Researcher: The target is a nuclear transport factor 2 family protein from Nocardioides: MTDLPPDLLPDLPPVVAAYVAADAGTDLDAFVALFAETAVVVDDGRTFSGREGVRSWKAQTTSEFTYETSLVSHERLAAGQHRVVGHLTGDFPGGEVDLTYTFVIAEEVIERLEIDA

The starting binder is a nanobody, numbered sequentially along its chain: QVQLVESGGGLVQAGGSLRLSCAASGNIRSIKVMGWYRQTPGSQRELVATIILTRNNDAGNTNYVDSVKGRFTISGDNAKNTVYLQMSSLKPEDTAVYYCNLNSLNIPVGRSSEYWGQGTQVTVSS

Here is the predicted structure of the unmutated complex.
């Protein structure tokens, strides 16, 4: 039995961990597949709808920076609704930032993702 | 577009204090890395202090150049898009034009847009 990840985030839905891994990778199709066909992403107040919206959003935010994301807290707000704080470190101005992710998950896929700082 | 307006510079005797303010206006994203740089004629701008402004009222990480640690304090008001530099125990070598800087970041950190103020002169006489 391999060691489990740190227990800071018990009950974390597997698709959230998959999101972090896919966001760090280069496979855009795999990233988009984590989202429902009708998914909505709200990024700093801007809305992207459907898988094509998610694809466009990811393409626009793939960028000049390299960063790592460490999940540092998780709160279940309601059935299928989770708030997660990620600590980002990288070569962007300031070098670090905490982002708040609010996931709505149904049937093991992301129906809605809101990202705020 | 984004504008940065500095205020609070001036002439002060060594050992004195000044408080600089910088207010940002325009289309600014939720992640703001704000700070102060200074420049003397013939030199490049030098970082003085930075602060990361996210989430209302949470203290962001601050960073200072060694020569000002313990004398200068950077703070911010995220709701007003404003950063302050409290300058104490001023020395003649602190004499410079002080520039406000803003890096406004897209979430989840895709690009940044950088903005500079016009500068405010700080002169410390002996």
């Amino acid at each position: 039995m391999t060691d489990l990840p740190p227990d800071l985030l018990p009950d974390l839905p597997p698709v959230v961990a998959a999101y972090v891994a896919a966001d760090a990778g280069t496979d855009l199709d795999a990233f988009v597949a984590l989202f429902a066909e009708t998914a909505v992403v709200v990024d700093d107040g801007r809305t992207f709808s459907g898988r094509e919206g998610v694809r466009s959003w990811k393409a626009q935010t793939t960028s000049e920076f390299t960063y790592e994301t460490s999940l540092v807290s998780h709160e279940r707000l309601a059935a299928g609704q989770h708030r997660v704080v990620g600590h980002l470190t990288g070569d962007f101005p300031g070098g670090e930032v905490d982002l708040t992710y609010t996931f709505v998950i149904a049937e093991e896929v992301i129906e809605r993702l809101e990202i705020d700082a | 577009q984004v504008q940065l307006v500095e205020s609070g510079g001036g002439l002060v005797q060594a050992g004195g204090s000044l408080r600089l303010s910088c207010a940002a206006s325009g289309n600014i994203r939720s992640i703001k890395v704000m700070g102060w740089y200074r420049q003397t004629p013939g030199s490049q701008r030098e970082l003085v202090a930075t602060i990361i402004l996210t989430r209302n009222n949470d203290a962001g990480n601050t960073n200072y150049v060694d020569s000002v640690k313990g004398r200068f304090t950077i703070s911010g008001d995220n709701a007003k898009n404003t950063v302050y530099l409290q300058m104490s125990s001023l020395k003649p070598e602190d004499t410079a034009v002080y520039y406000c800087n803003l890096n406004s970041l897209n979430i989840p950190v895709g690009r940044s847009s950088e903005y500079w103020g016009q500068g405010t002169q700080v002169t410390v006489s002996s």

Where does it sit?

Modeller: Its CDR3 runs across the target's Trp57, Thr61, Phe65, Pro93 and Ile115, while CDR1 and CDR2 reach Asp44, Glu96, Val97 and Ala117. All structures and changes in binding here are computed, not measured.

Researcher: The first round puts isoleucine in place of the binder's Pro108, which rests on the target's Trp57 and Thr61. Does that raise, lower or preserve binding?

Modeller: Preserves it, by prediction, so the start remains the running best. Isoleucine keeps Trp57 and trades Thr61 for Leu99 and Ile115. Either nonpolar residue seems to suit this hydrophobic patch.

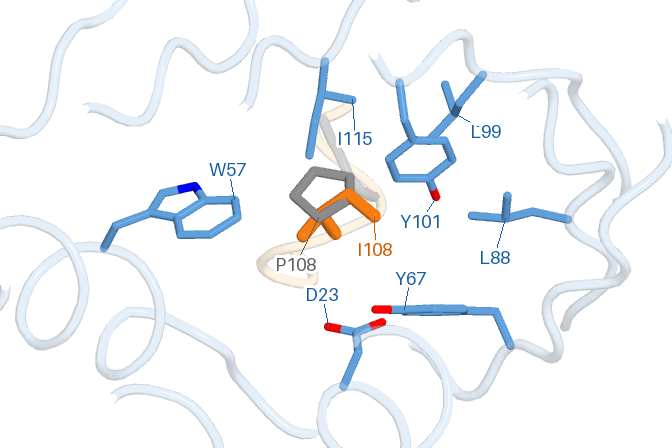
Isoleucine replacing Pro108 near Trp57, Leu99 and Ile115, with the old side chain gray, the new one orange and target residues blue. Throughout, dashed lines are the polar contacts of just the one model drawn; the description keeps to bonds found in a majority of the models.

Researcher: How does tyrosine in place of Ser112, which lies against the target's Phe65 and Pro93, alter the interaction?

Modeller: The predicted interaction is greatly diminished, and the swap is dropped. No reliable bound arrangement emerges, so I can only guess that the ring is too large here.

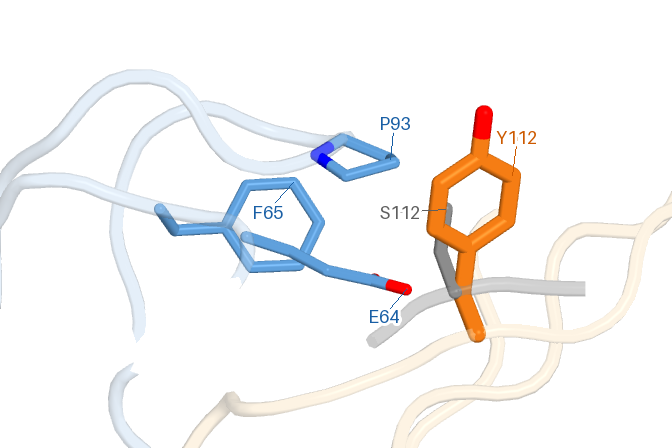
Tyrosine replacing Ser112, with the target's Glu64, Phe65 and Pro93.

Researcher: Rate histidine in place of Gly110, whose backbone hydrogen-bonds to the target's Ser63.

Modeller: Beneficial, most likely, and it becomes the running best. Histidine leans on Thr61 and Ser63, and its backbone bonds to that of Glu64. The binder's Asn56 also gains a bond to Ala117, though Ser30 and Ile107 lose some contacts. A side chain probably covers surface that glycine leaves bare.

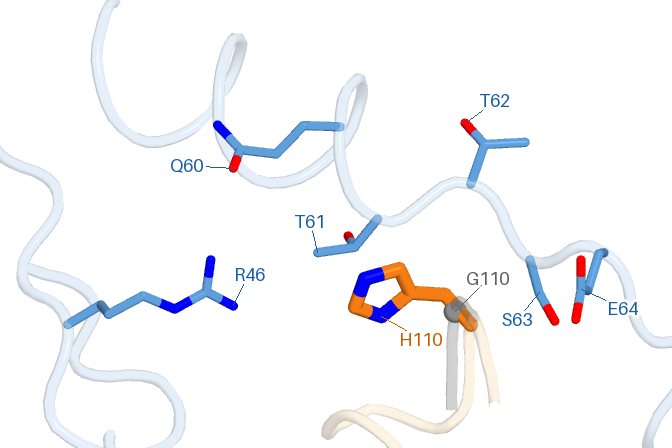
Histidine replacing Gly110, with the target's Thr61, Ser63 and Glu64.

Researcher: Arg29 in CDR1 now forms a salt bridge with the target's Asp44 but sits near its Arg46. Is phenylalanine there better, worse or the same?

Modeller: Better, in the prediction, and it joins His110 in the running best. Phenylalanine makes no lasting contact with the target, so the gain may come from removing repulsion with Arg46, even at the cost of a salt bridge.

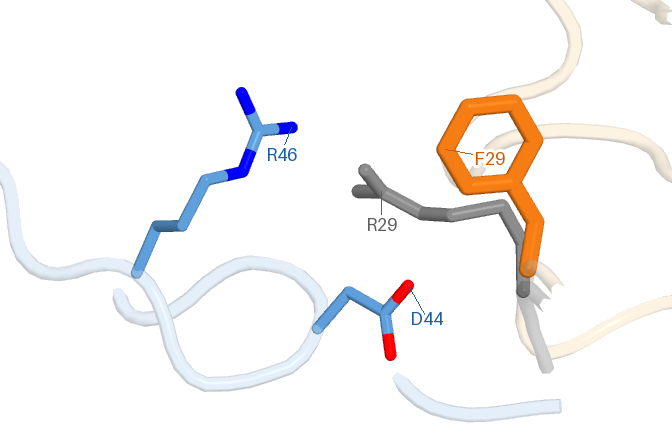
Phenylalanine replacing Arg29, with the target's Asp44 and Arg46.

Researcher: Could serine in place of Pro108, still against Trp57 and Thr61, weaken the interaction?

Modeller: Yes, it likely weakens it, so proline stays. Serine hydrogen-bonds to the target's Asp43 but gives up both packing contacts. The polar bond apparently cannot repay the lost nonpolar surface.

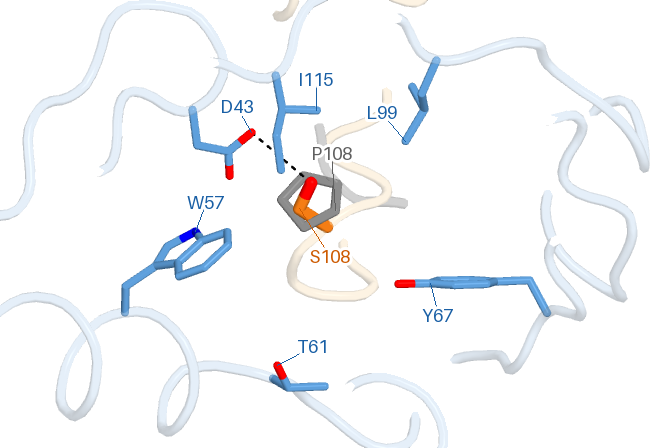
Serine replacing Pro108, with the target's Asp43, Trp57 and Thr61.

Researcher: Asn103 in CDR3 touches the target's Pro93. Does valine in its place raise, lower or preserve binding?

Modeller: Lowers it sharply, by prediction, and asparagine stays. Valine still touches Pro93, but the binder's Val33 loses Gly94 and its Ser112 loses Pro93. Asparagine may help hold the neighbouring loops in position.

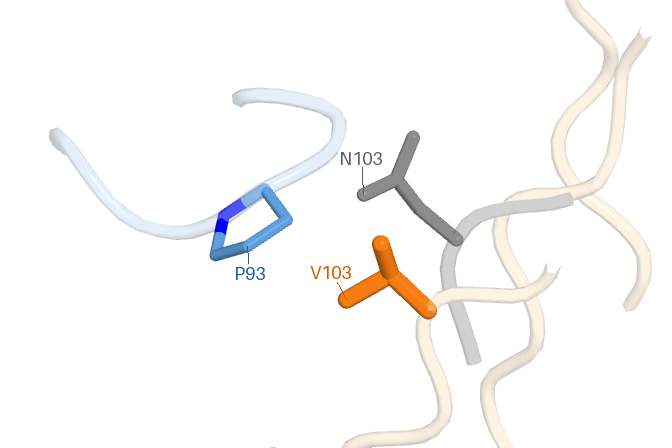
Valine replacing Asn103, with the target's Pro93.

Researcher: How does methionine in place of Ile52, a CDR2 residue lying on the target's Gly94 and Glu96, alter the interaction?

Modeller: The modelled interaction is diminished, so the swap is left behind. Methionine keeps both partners and adds Val97, so contacts don't explain the loss. Its greater flexibility may be a cost.

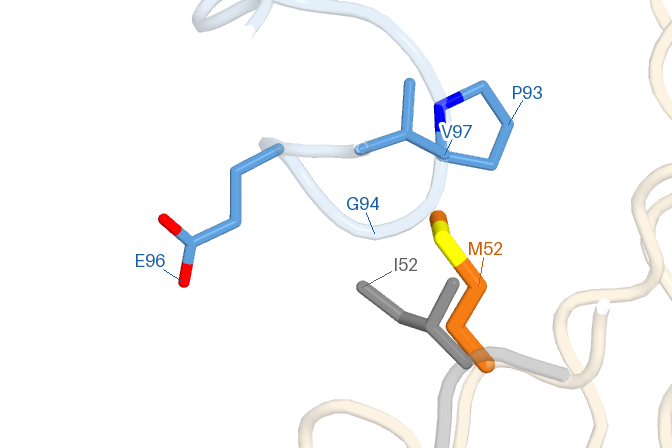
Methionine replacing Ile52, with the target's Gly94, Glu96 and Val97.

Researcher: Rate this combination: phenylalanine in place of Ile31, arginine in place of both Thr54 and Leu105, and valine in place of Ile107. On the target, Ile31 touches Val97 and Ala117; Thr54 touches Ala117; Leu105 touches Phe65, Phe92 and Pro93; and Ile107 touches Asp44 and Ile115 through Ala117.

Modeller: Very harmful, most likely, and none is kept. The binder finds no dependable placement. Arginine may be ill suited to the nonpolar surroundings of Leu105, but no single swap can be blamed.

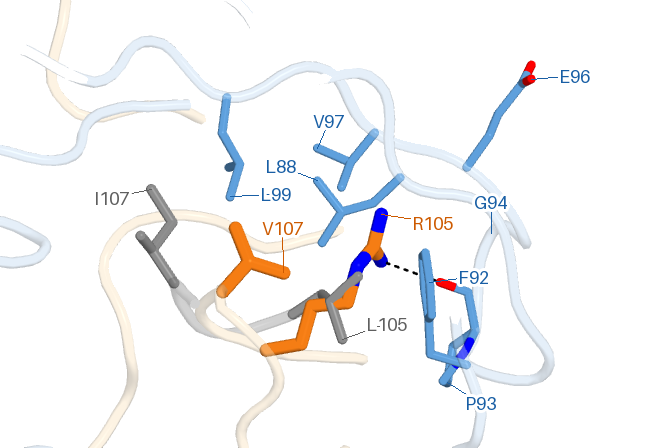
Valine replacing Ile107 and arginine replacing Leu105, with the target's Phe92, Pro93 and Leu99.

Researcher: Is arginine in place of Pro108, over Trp57 and Thr61, better, worse or the same as the running best?

Modeller: Worse, as computed, so proline remains. Arginine keeps both contacts, adds Asp43 and Ile115, hydrogen-bonds to Tyr19 and Tyr67, and forms a salt bridge with Asp23. It also nears the target's Lys58. That repulsion and the cost of burying a charge may outweigh the new bonds.

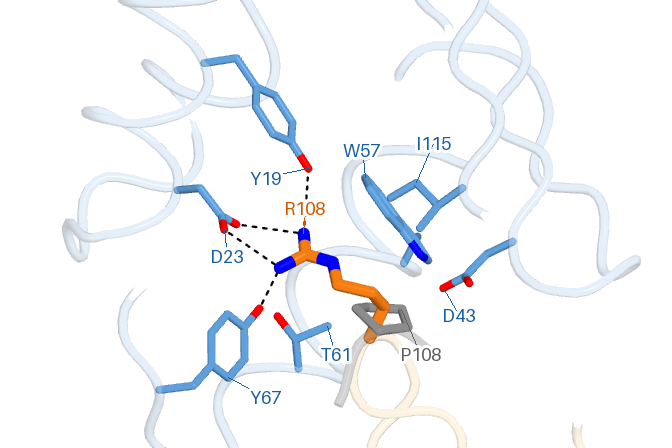
Arginine replacing Pro108, with the target's Tyr19, Asp23, Trp57 and Tyr67.

Researcher: His110 lies on the target's Thr61 and Ser63 and shares a backbone bond with Glu64. Could tyrosine in its place weaken the interaction?

Modeller: Unlikely; it should stay similar, and the running best keeps histidine. Tyrosine reproduces those contacts, suggesting that either ring can cover this surface.

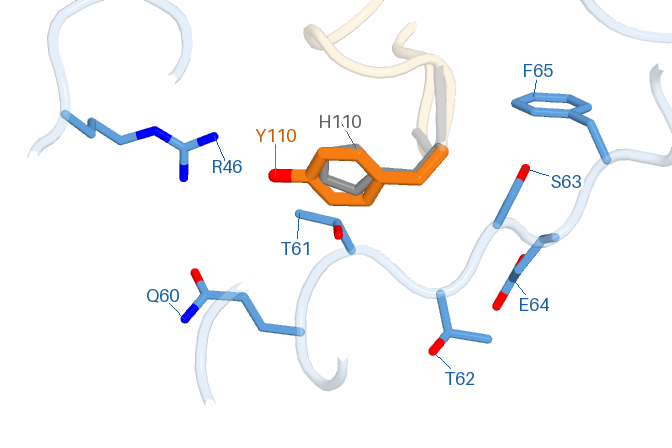
Tyrosine replacing His110, with the target's Thr61, Ser63 and Glu64.

Researcher: Does leucine in place of Asn103, beside the target's Pro93, raise, lower or preserve binding?

Modeller: Lowers it a great deal, in the prediction, and it is discarded. Leucine keeps Pro93, but the binder's Ile31 loses Val97, Val33 loses Gly94, and Asn61 loses its bond to Glu96. Since leucine is close to asparagine in shape and valine also fares badly, the polar amide probably matters.

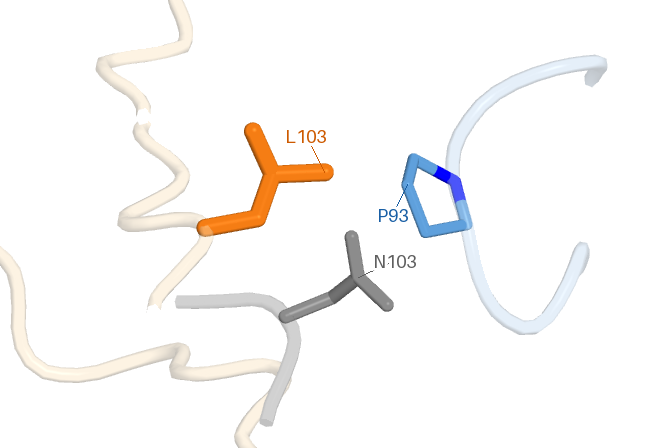
Leucine replacing Asn103, with the target's Pro93.

Researcher: How does isoleucine in place of Thr54, which touches the target's Ala117, alter the interaction?

Modeller: The computed interaction is strongly diminished, so threonine stays. Isoleucine still touches Ala117, but the binder's neighbouring Arg55 loses its backbone bond to that residue. Extra bulk or the missing hydroxyl may shift CDR2.

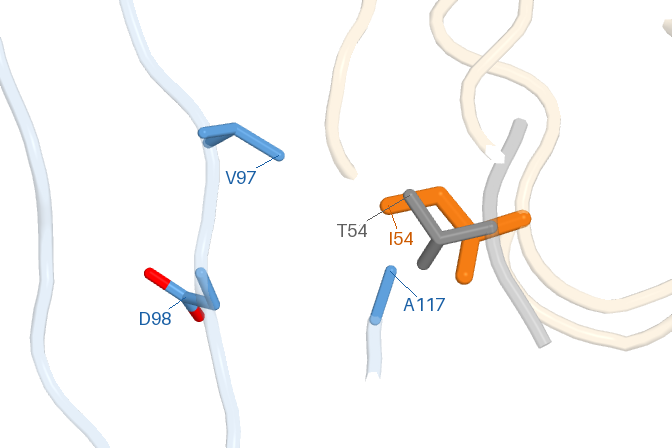
Isoleucine replacing Thr54, with the target's Val97, Asp98 and Ala117.

Researcher: Rate phenylalanine in place of Val33, valine in place of Ile52, isoleucine in place of Thr54 and glutamine in place of Ile107, all together. The first two cover the target's Pro93, Gly94 and Glu96 between them. The others meet Ala117, with Ile107 also on Asp44, Ile115 and Asp116.

Modeller: Severely harmful, most likely, and the set is dropped. No convincing complex forms. Isoleucine at 54 is costly by itself and might account for this, leaving the other swaps unjudged.

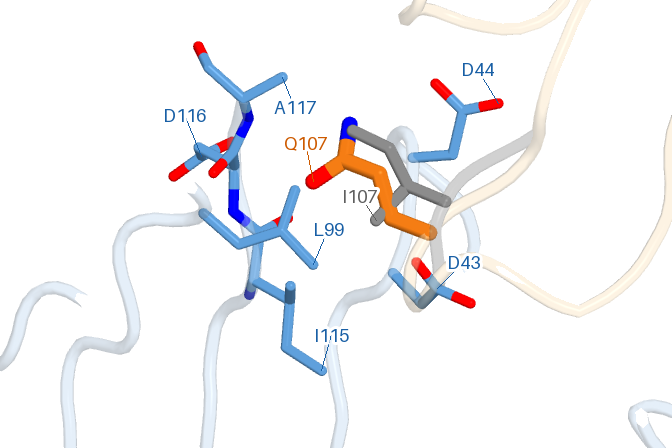
Glutamine replacing Ile107, with the target's Asp44, Ile115, Asp116 and Ala117.

Researcher: This round puts lysine in place of Ser30, valine in place of Leu105, phenylalanine in place of Arg111 and histidine in place of Ser112. On the target, Ser30 bonds to Asp44, Leu105 touches Phe65, Phe92 and Pro93, Arg111 grazes Glu64 and Phe65, and Ser112 touches Pro93. Better, worse or the same?

Modeller: Far worse, by prediction, and none carries forward. Lysine forms a salt bridge with Asp43, phenylalanine meets Gln60 and histidine bonds to Glu64, but valine falls short of Phe92 and the binder's Ile31 loses Ala117. The lost packing may matter, though the swaps cannot be separated.

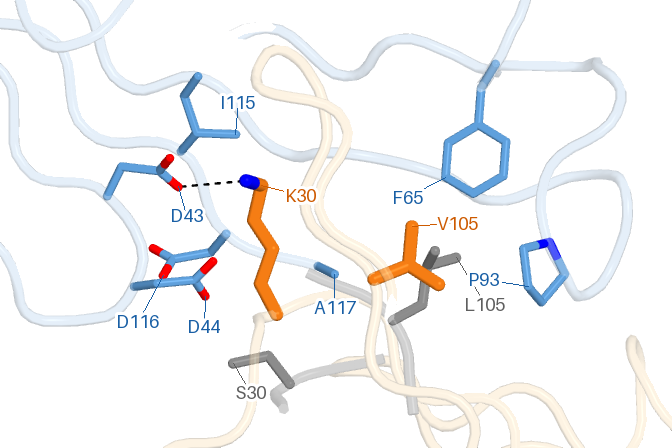
Lysine replacing Ser30 and valine replacing Leu105, with the target's Asp43, Asp44, Phe65 and Pro93.

Researcher: Consider arginine in place of Phe29, glycine in place of His110, tyrosine in place of Arg111 and aspartate in place of Ser113. His110 holds the target's Thr61, Ser63 and Glu64, while the others have little or no contact. Could these weaken the interaction?

Modeller: Yes, they likely weaken it greatly, so the running best stands. Arginine bridges to Asp43 and Asp44 but is again near Arg46. Glycine loses the Glu64 bond, tyrosine only brushes the target, and aspartate makes no steady contact. Undoing two earlier gains plausibly explains much of the drop.

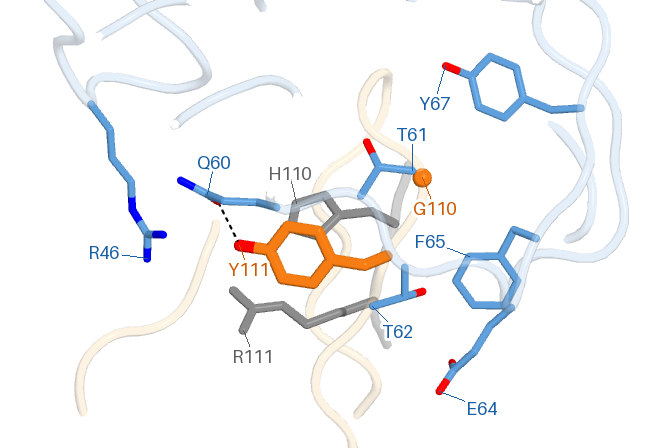
Glycine replacing His110 and tyrosine replacing Arg111, with the target's Gln60, Thr61, Glu64 and Phe65.

Researcher: Take threonine in place of Ser30, isoleucine in place of Leu105, methionine in place of Ile107 and alanine in place of Ser112. On the target, Ser30 bonds to Asp44; Leu105 touches Phe65, Phe92 and Pro93; Ile107 touches Asp44 and Ile115 through Ala117; and Ser112 touches Pro93. Does the set raise, lower or preserve binding?

Modeller: Raises it, by prediction, and all four enter the running best. Threonine keeps the Asp44 bond and adds packing there, isoleucine keeps Phe92 and Pro93, and methionine also reaches Leu99. Alanine adds contact with Phe65 and a backbone bond to Glu64. These conservative swaps may refine the fit, but none earns individual credit.

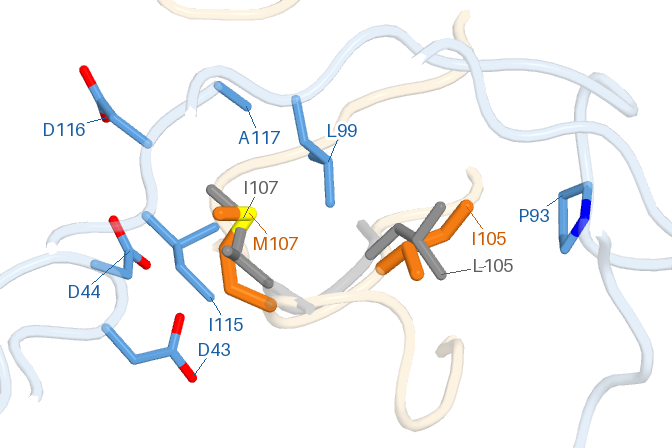
Methionine replacing Ile107 and isoleucine replacing Leu105, with the target's Pro93, Leu99 and Ile115.

Researcher: Which design is best overall?

Modeller: That one, carrying Phe29, Thr30, Ile105, Met107, His110 and Ala112. It has a confidently modelled interface and is predicted to bind far better than the start: QVQLVESGGGLVQAGGSLRLSCAASGNIFTIKVMGWYRQTPGSQRELVATIILTRNNDAGNTNYVDSVKGRFTISGDNAKNTVYLQMSSLKPEDTAVYYCNLNSINMPVHRASEYWGQGTQVTVSS

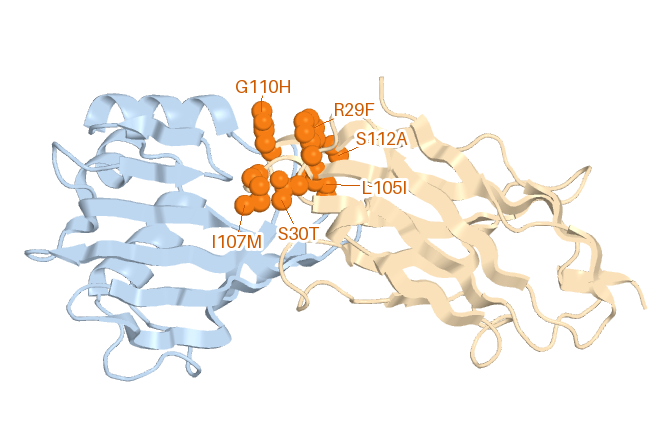
The final complex, with the target pale blue, the binder pale orange and side chains that differ from the start as orange spheres.

Researcher: What does this target want from a binder?

Modeller: The predictions favor a largely nonpolar CDR3: Ile105 on the target's Phe92 and Pro93, Met107 on Leu99 and Ile115, proline or isoleucine at 108, and Val109 among Phe65, Tyr67, Leu88 and Phe92. A ring at 110 and a small residue at 112 accompany backbone bonds to Glu64. Around this core, they favor keeping the binder's Asn103, Ile52 and Thr54, with Thr30 bonding to Asp44, and Arg55 and Asn56 holding the backbone of Ala117.

They disfavor arginine at 29 near the target's Arg46, serine or arginine at 108, tyrosine at 112, and aliphatic replacements at 54 or 103. Extra salt bridges and contacts alone do not ensure better predicted binding.